The target is an N-acetyltransferase from Idiomarina. The site we are concerned with is a mostly helical surface, where aromatic and aliphatic side chains lie among charged and polar ones.

Here is the target: MSSDTPSRDRVYQVSSNRESASHKLRYVEGSAPDTDECRLCVGSLPQANKSDPLVTVQIAASEDIARLAFFEKQLYDKDAYSSLFFYQALRQWPSGFLTIKSDGKVAGYSLVVPLDGRRATLMSLLVGKSFQGQGLGRVLLEQAINAGQAEEWQELELSVSPDNAPAIKLYKRAGFQSVNTVKDYLGPGEDRLIMRRTL

And here is the starting minibinder, 78 residues long: SSGESAAEILDRALRLAGLLAAEFRSLGMPPDATREDFRRALAENPRPREAFIEMDKAFSPYFTVEDLLEMMASEIRR

All the structures are computed, and every effect on binding reflects a prediction model's judgment of the interface rather than a measurement. We compare each mutant with the baseline, the best design so far.

We begin with p.Ala6Leu + p.Leu14Phe + p.Asp56Ser + p.Glu70Asp, across binder helices 1, 3 and 4. The starting design cannot be placed reliably on the target, so the old residues have no assignable partners. This mutant is predicted to bind more weakly, and we set it aside. Its placement is also uncertain, leaving no contacts to explain why.

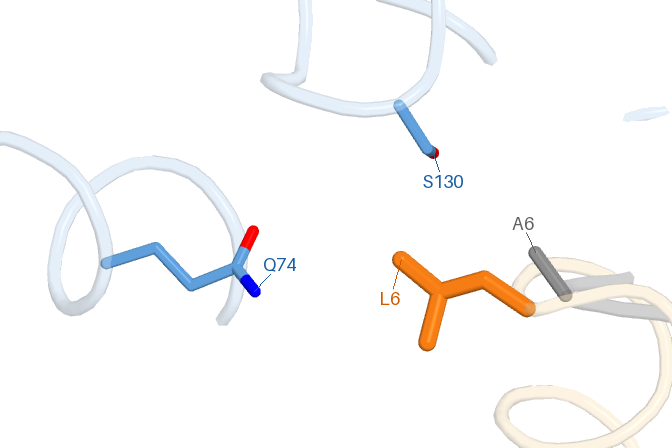
Here is p.Ala6Leu with target Gln74 and Ser130, the old side chain gray, the new one orange and target residues blue. Throughout, dashed lines are the polar contacts of just the one model drawn; the text follows the consensus of the predictions, so the two can differ.

From the same unplaced start comes p.Ala7Thr + p.Leu14Tyr + p.Ala43Leu + p.Ile53Glu, spanning helices 1 to 3. It outperforms the start in silico and becomes the baseline. Thr7 hydrogen-bonds to target Ser83, Tyr14 lies against target Phe70 and Lys73, and Leu43 meets target Leu40, while Glu53 finds no regular partner. Added nonpolar packing and a hydrogen bond plausibly settle the binder, though we cannot credit any one mutation.

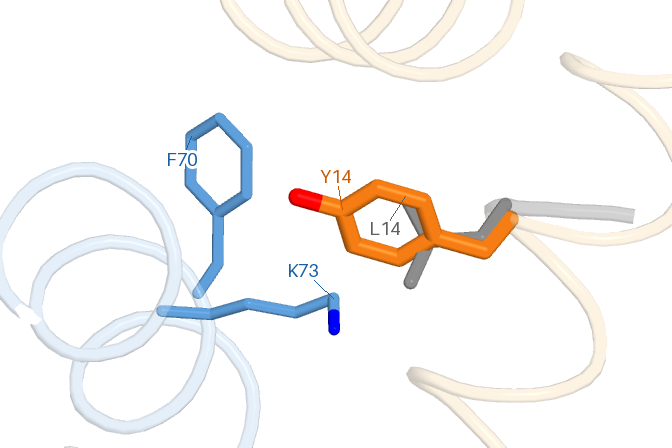
This is p.Leu14Tyr beside target Phe70 and Lys73.

Next is p.Leu16Glu + p.Thr64Glu. Leu16, in helix 1, has no consistent target contact, and the loop residue Thr64 touches target Lys105. The pair is predicted to strengthen binding, so we keep both. The binder shifts, and Glu64 reaches target Arg67 as well as Lys105. An acid should suit those positive neighbors, although Glu16 may contribute too.

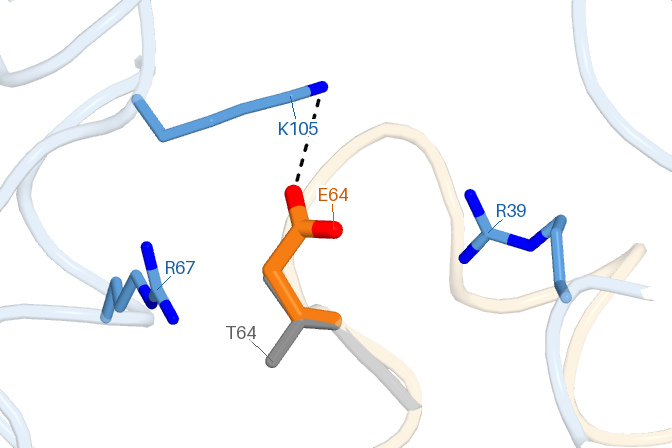
We see p.Thr64Glu with target Arg39, Arg67 and Lys105.

Now consider p.Glu16Asp + p.Asp56Ser + p.Asp67Glu + p.Glu70Gly. Glu16 has no partner, but Asp56 in helix 3 forms a salt bridge with target Arg39. In helix 4, binder Asp67 pairs with target Arg67, and both Asp67 and Glu70 touch target Phe70. The mutant is far inferior by the score and is dropped. It has no dependable placement, perhaps because salt bridges are disturbed and glycine loosens the helix.

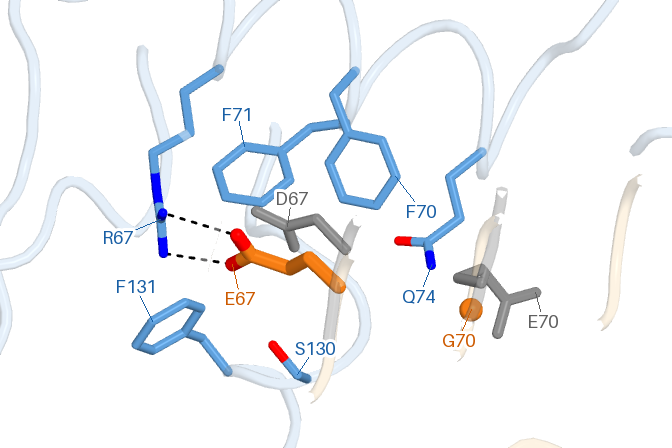
Shown are p.Asp67Glu + p.Glu70Gly and target residues including Arg67, Phe70 and Gln74.

What about p.Ile53Glu's reversal, p.Glu53Ile, at a helix 3 position with no lasting target contact? Predicted binding is essentially unchanged, and Glu53 stays. The binder moves, but isoleucine finds no partner either, suggesting that this position mattered little to the earlier gain.

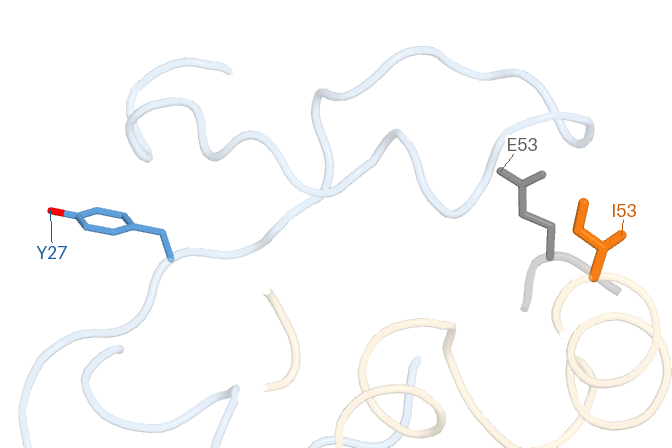
This view shows p.Glu53Ile with target Tyr27.

Take p.Glu8Trp + p.Phe63Asp. Glu8 in helix 1 does not engage the target, while the loop's Phe63 rests against target Ala66, Arg67 and Phe70. The mutant is predicted to bind much more weakly, and we discard it. The binder loses its defined position. Replacing a packed ring with a charge is the likely cost, though Trp8 could share the blame.

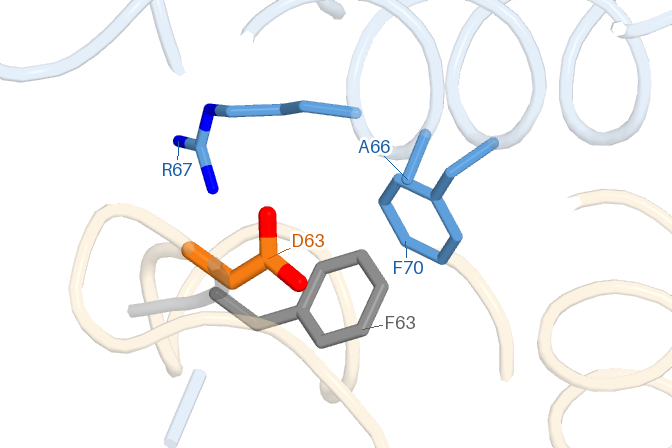
Here p.Phe63Asp appears with target Ala66, Arg67 and Phe70.

Then comes p.Thr7Gln + p.Arg12Asn + p.Arg15Asp + p.Met71Tyr. In helix 1, Thr7 hydrogen-bonds to target Ser83 and neither arginine has a regular partner; in helix 4, Met71 touches target Phe70. This combination badly underperforms in silico, so the baseline stands. No reliable arrangement emerges. The larger side chains at 7 and 71 may fit poorly, and asparagine and aspartate may destabilize helix 1.

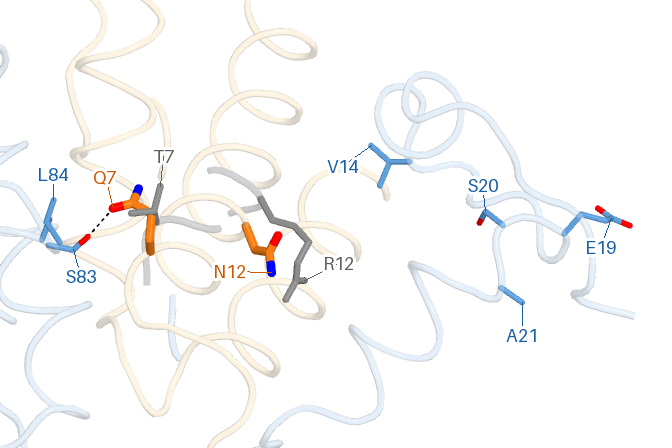
We see p.Thr7Gln + p.Arg12Asn with target residues including Glu19, Ser83 and Leu84.

Now p.Glu70Asp shortens the helix 4 glutamate that leans on target Phe70. It is predicted to bind more tightly and is carried forward. Asp70 hydrogen-bonds to target Gln74, presumably because the shorter chain positions its carboxylate well. Notice that this mutation was also in our first, losing mutant: a group's result in one background need not hold for each member in another.

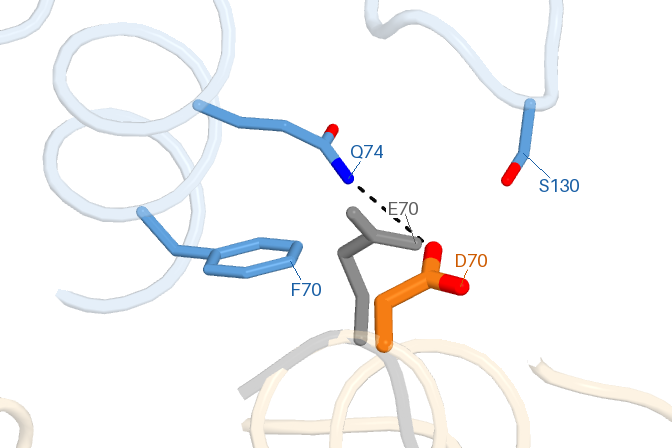
This is p.Glu70Asp with target Phe70, Gln74 and Ser130.

In p.Ser2Pro + p.Leu19Glu + p.Pro48Leu + p.Glu50Lys, the positions lie in the opening loop and helices 1 and 3, none in sustained contact with the target. The mutant is superior by the score, and we keep all four mutations. The new residues also lack partners, so contacts do not explain the gain.

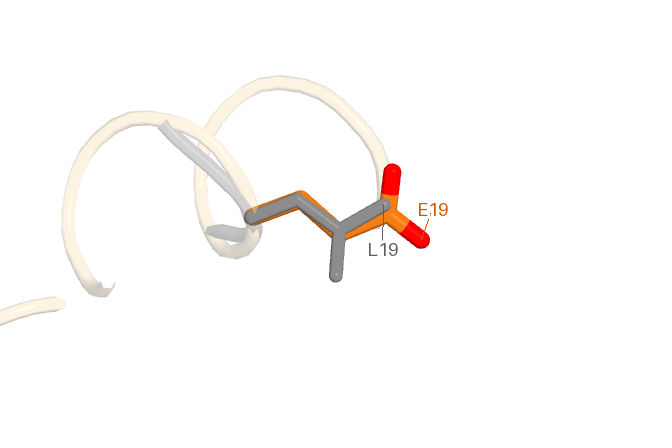
Here is p.Leu19Glu, with no target residue near enough to draw.

With p.Arg25Lys + p.Glu44Arg, two more residues outside the interface change, in helices 1 and 2. The prediction is about level with the baseline, which we retain. Neither replacement engages the target, which may be why even a charge reversal is tolerated.

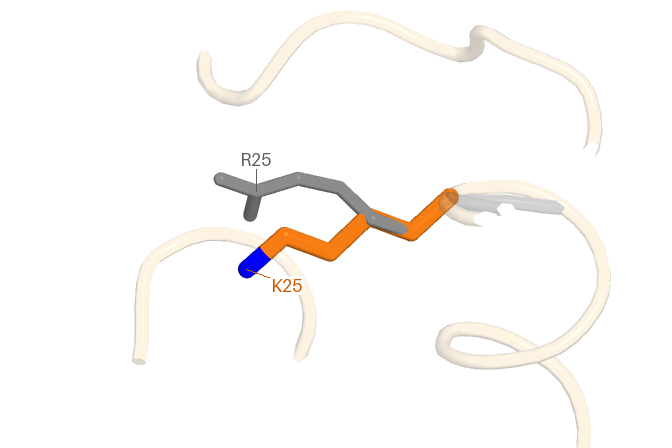
This view of p.Arg25Lys has no target residue within drawing range.

Consider p.Arg35His + p.Glu36Phe + p.Arg39Trp + p.Glu64Trp. In binder helix 2, Arg35 hydrogen-bonds to target Ser130, while Glu36 and Arg39 currently lack partners. The loop's Glu64 touches target Arg67 and forms a salt bridge with target Lys105. These mutations are predicted to weaken binding greatly, and none is kept. The placement becomes uncertain, possibly because rings cannot reproduce the polar contacts of those flexible, charged side chains.

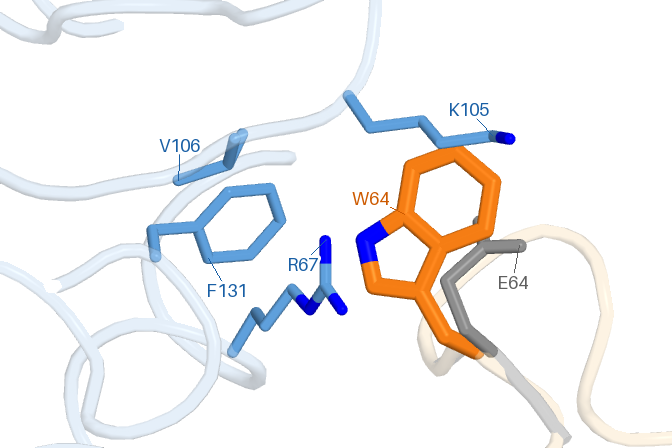
We see p.Glu64Trp with target Arg67, Lys105, Val106 and Phe131.

Next, p.Leu43Glu + p.Glu64Ile changes Leu43 in helix 2, which has no persistent contact in this baseline, and the same Glu64 beside target Arg67 and Lys105. By the score it is far inferior, and we leave it behind. Again the binder cannot be placed with confidence. Both mutants that remove Glu64 fare poorly, hinting that its charge matters, but neither isolates it.

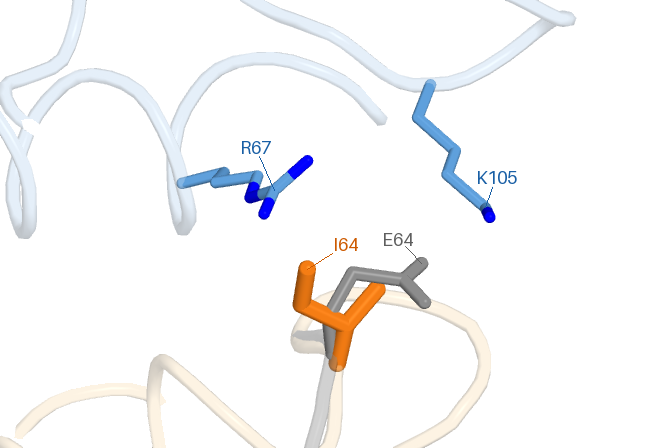
Here p.Glu64Ile appears with target Arg67 and Lys105.

Both positions in p.Ala51Arg + p.Phe59Leu belong to helix 3, and neither holds a target contact. This mutant outperforms the baseline in silico and replaces it. Arg51 and Leu59 gain no regular partners, so the benefit may be indirect, perhaps through the binder's own packing.

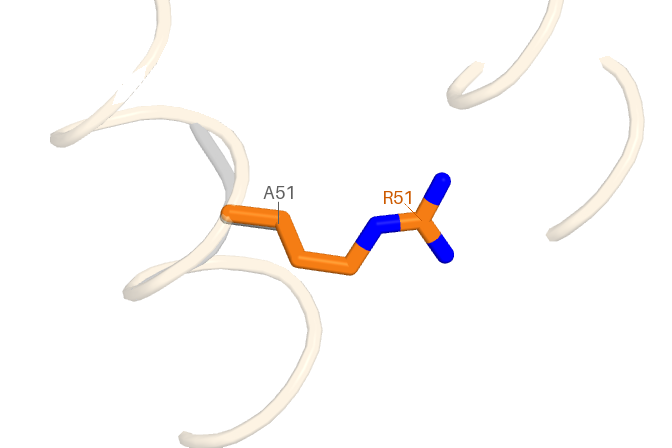
This is p.Ala51Arg, with no target residue close enough to show.

Now take p.Phe63Met alone, at the loop position touching target Ala66, Arg67 and Phe70. It is predicted to bind far more weakly, so phenylalanine stays. Methionine retains only the Ala66 contact. Elsewhere, binder Arg35 loses its hydrogen bond to target Ser130, and binder Tyr62 parts from target Ala66. A new salt bridge from Glu64 to target Arg67 does not compensate. Apparently being hydrophobic is not enough here, and the flat ring helps seat the wider interface.

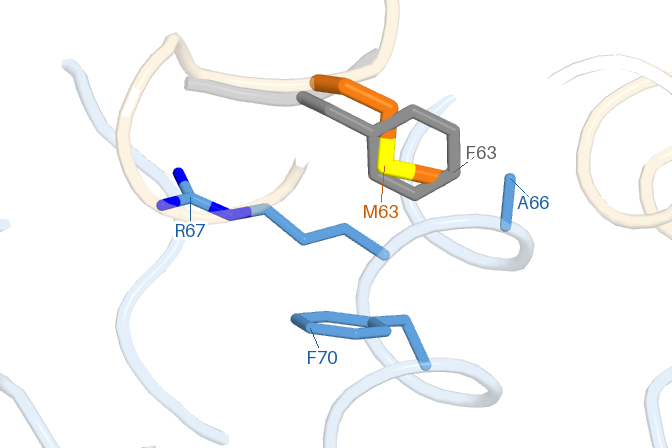
We see p.Phe63Met with target Ala66, Arg67 and Phe70.

In p.Leu42Glu + p.Phe63Trp, the ring against those three target residues grows, and an acid replaces the helix 2 leucine touching target Leu40. The mutant underperforms heavily in silico and is rejected. It has no trustworthy docking position. Tryptophan may be too bulky for a spot that fits phenylalanine, but a charge beside target Leu40 could also be responsible.

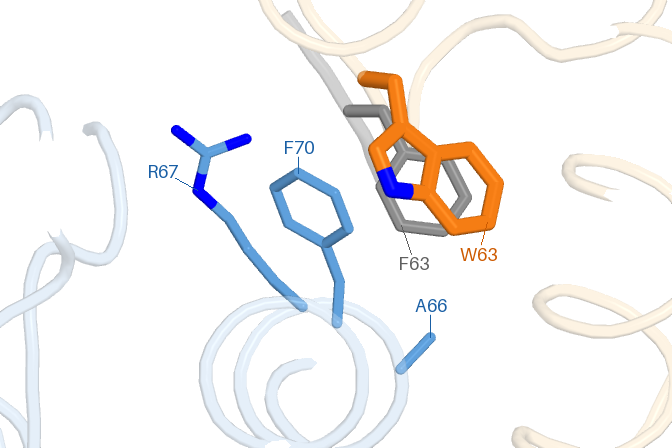
Here is p.Phe63Trp with target Ala66, Arg67 and Phe70.

Turn to p.Glu36Tyr + p.Leu42Pro + p.Leu43Ala + p.Phe52Val. Glu36 has no partner, but both helix 2 leucines and Phe52 in helix 3 now gather around target Leu40. The set is predicted to weaken binding sharply, and the baseline holds. None of the replacements maintains a target contact. The binder shifts, its Arg39 loses a hydrogen bond to the backbone of target Leu40, and its Asp56 loses packing and a salt bridge with target Arg39. Smaller side chains probably dismantle the hydrophobic cluster, and proline may distort helix 2.

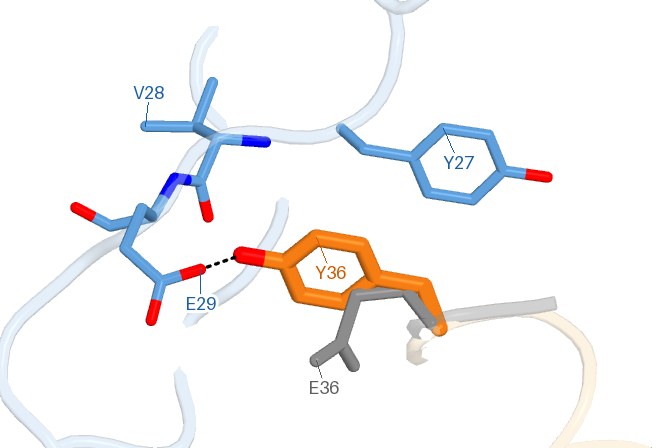
This view shows p.Glu36Tyr with target Tyr27, Val28 and Glu29.

The best design overall is therefore the one completed by p.Ala51Arg + p.Phe59Leu. It also carries Pro2, Thr7, Tyr14, Glu16, Glu19, Leu43, Leu48, Lys50, Glu53, Glu64 and Asp70. Its interface is confidently modelled, and it is predicted to bind far more tightly than the start.

Here is its sequence: SPGESATEILDRAYREAGELAAEFRSLGMPPDATREDFRRALLENPRLRKRFEEMDKALSPYFEVEDLLDMMASEIRR

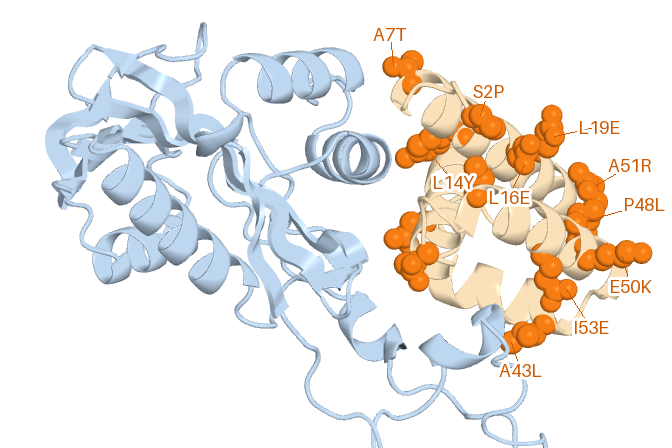
The whole complex shows the target in pale blue, the binder in pale orange, and side chains that differ from the start as orange spheres.

So what does this target want? The predictions favor covering two hydrophobic patches. Around target Ala66 and Phe70, the best-supported choice is phenylalanine at binder position 63, accompanied by Ala6, Ile9, Leu10, Tyr14, Tyr62 and Met71. Around target Leu40, they favor substantial nonpolar side chains at binder positions 42, 43 and 52.

They also favor acids facing the target's positive charges: binder Asp56 opposite Arg39, Glu64 opposite Lys105, and Asp67 opposite Arg67. Binder Thr7, Arg35 and the short Asp70 add hydrogen bonds to target Ser83, Ser130 and Gln74, respectively. Of these polar choices, only Asp70 is tested alone.

The predictions argue against trading Phe63 for a flexible chain. With less certainty, because the mutations come in groups, they also disfavor a charge or larger ring there, shrinking the cluster around target Leu40, removing the paired acids, and putting proline or glycine at helical contact positions.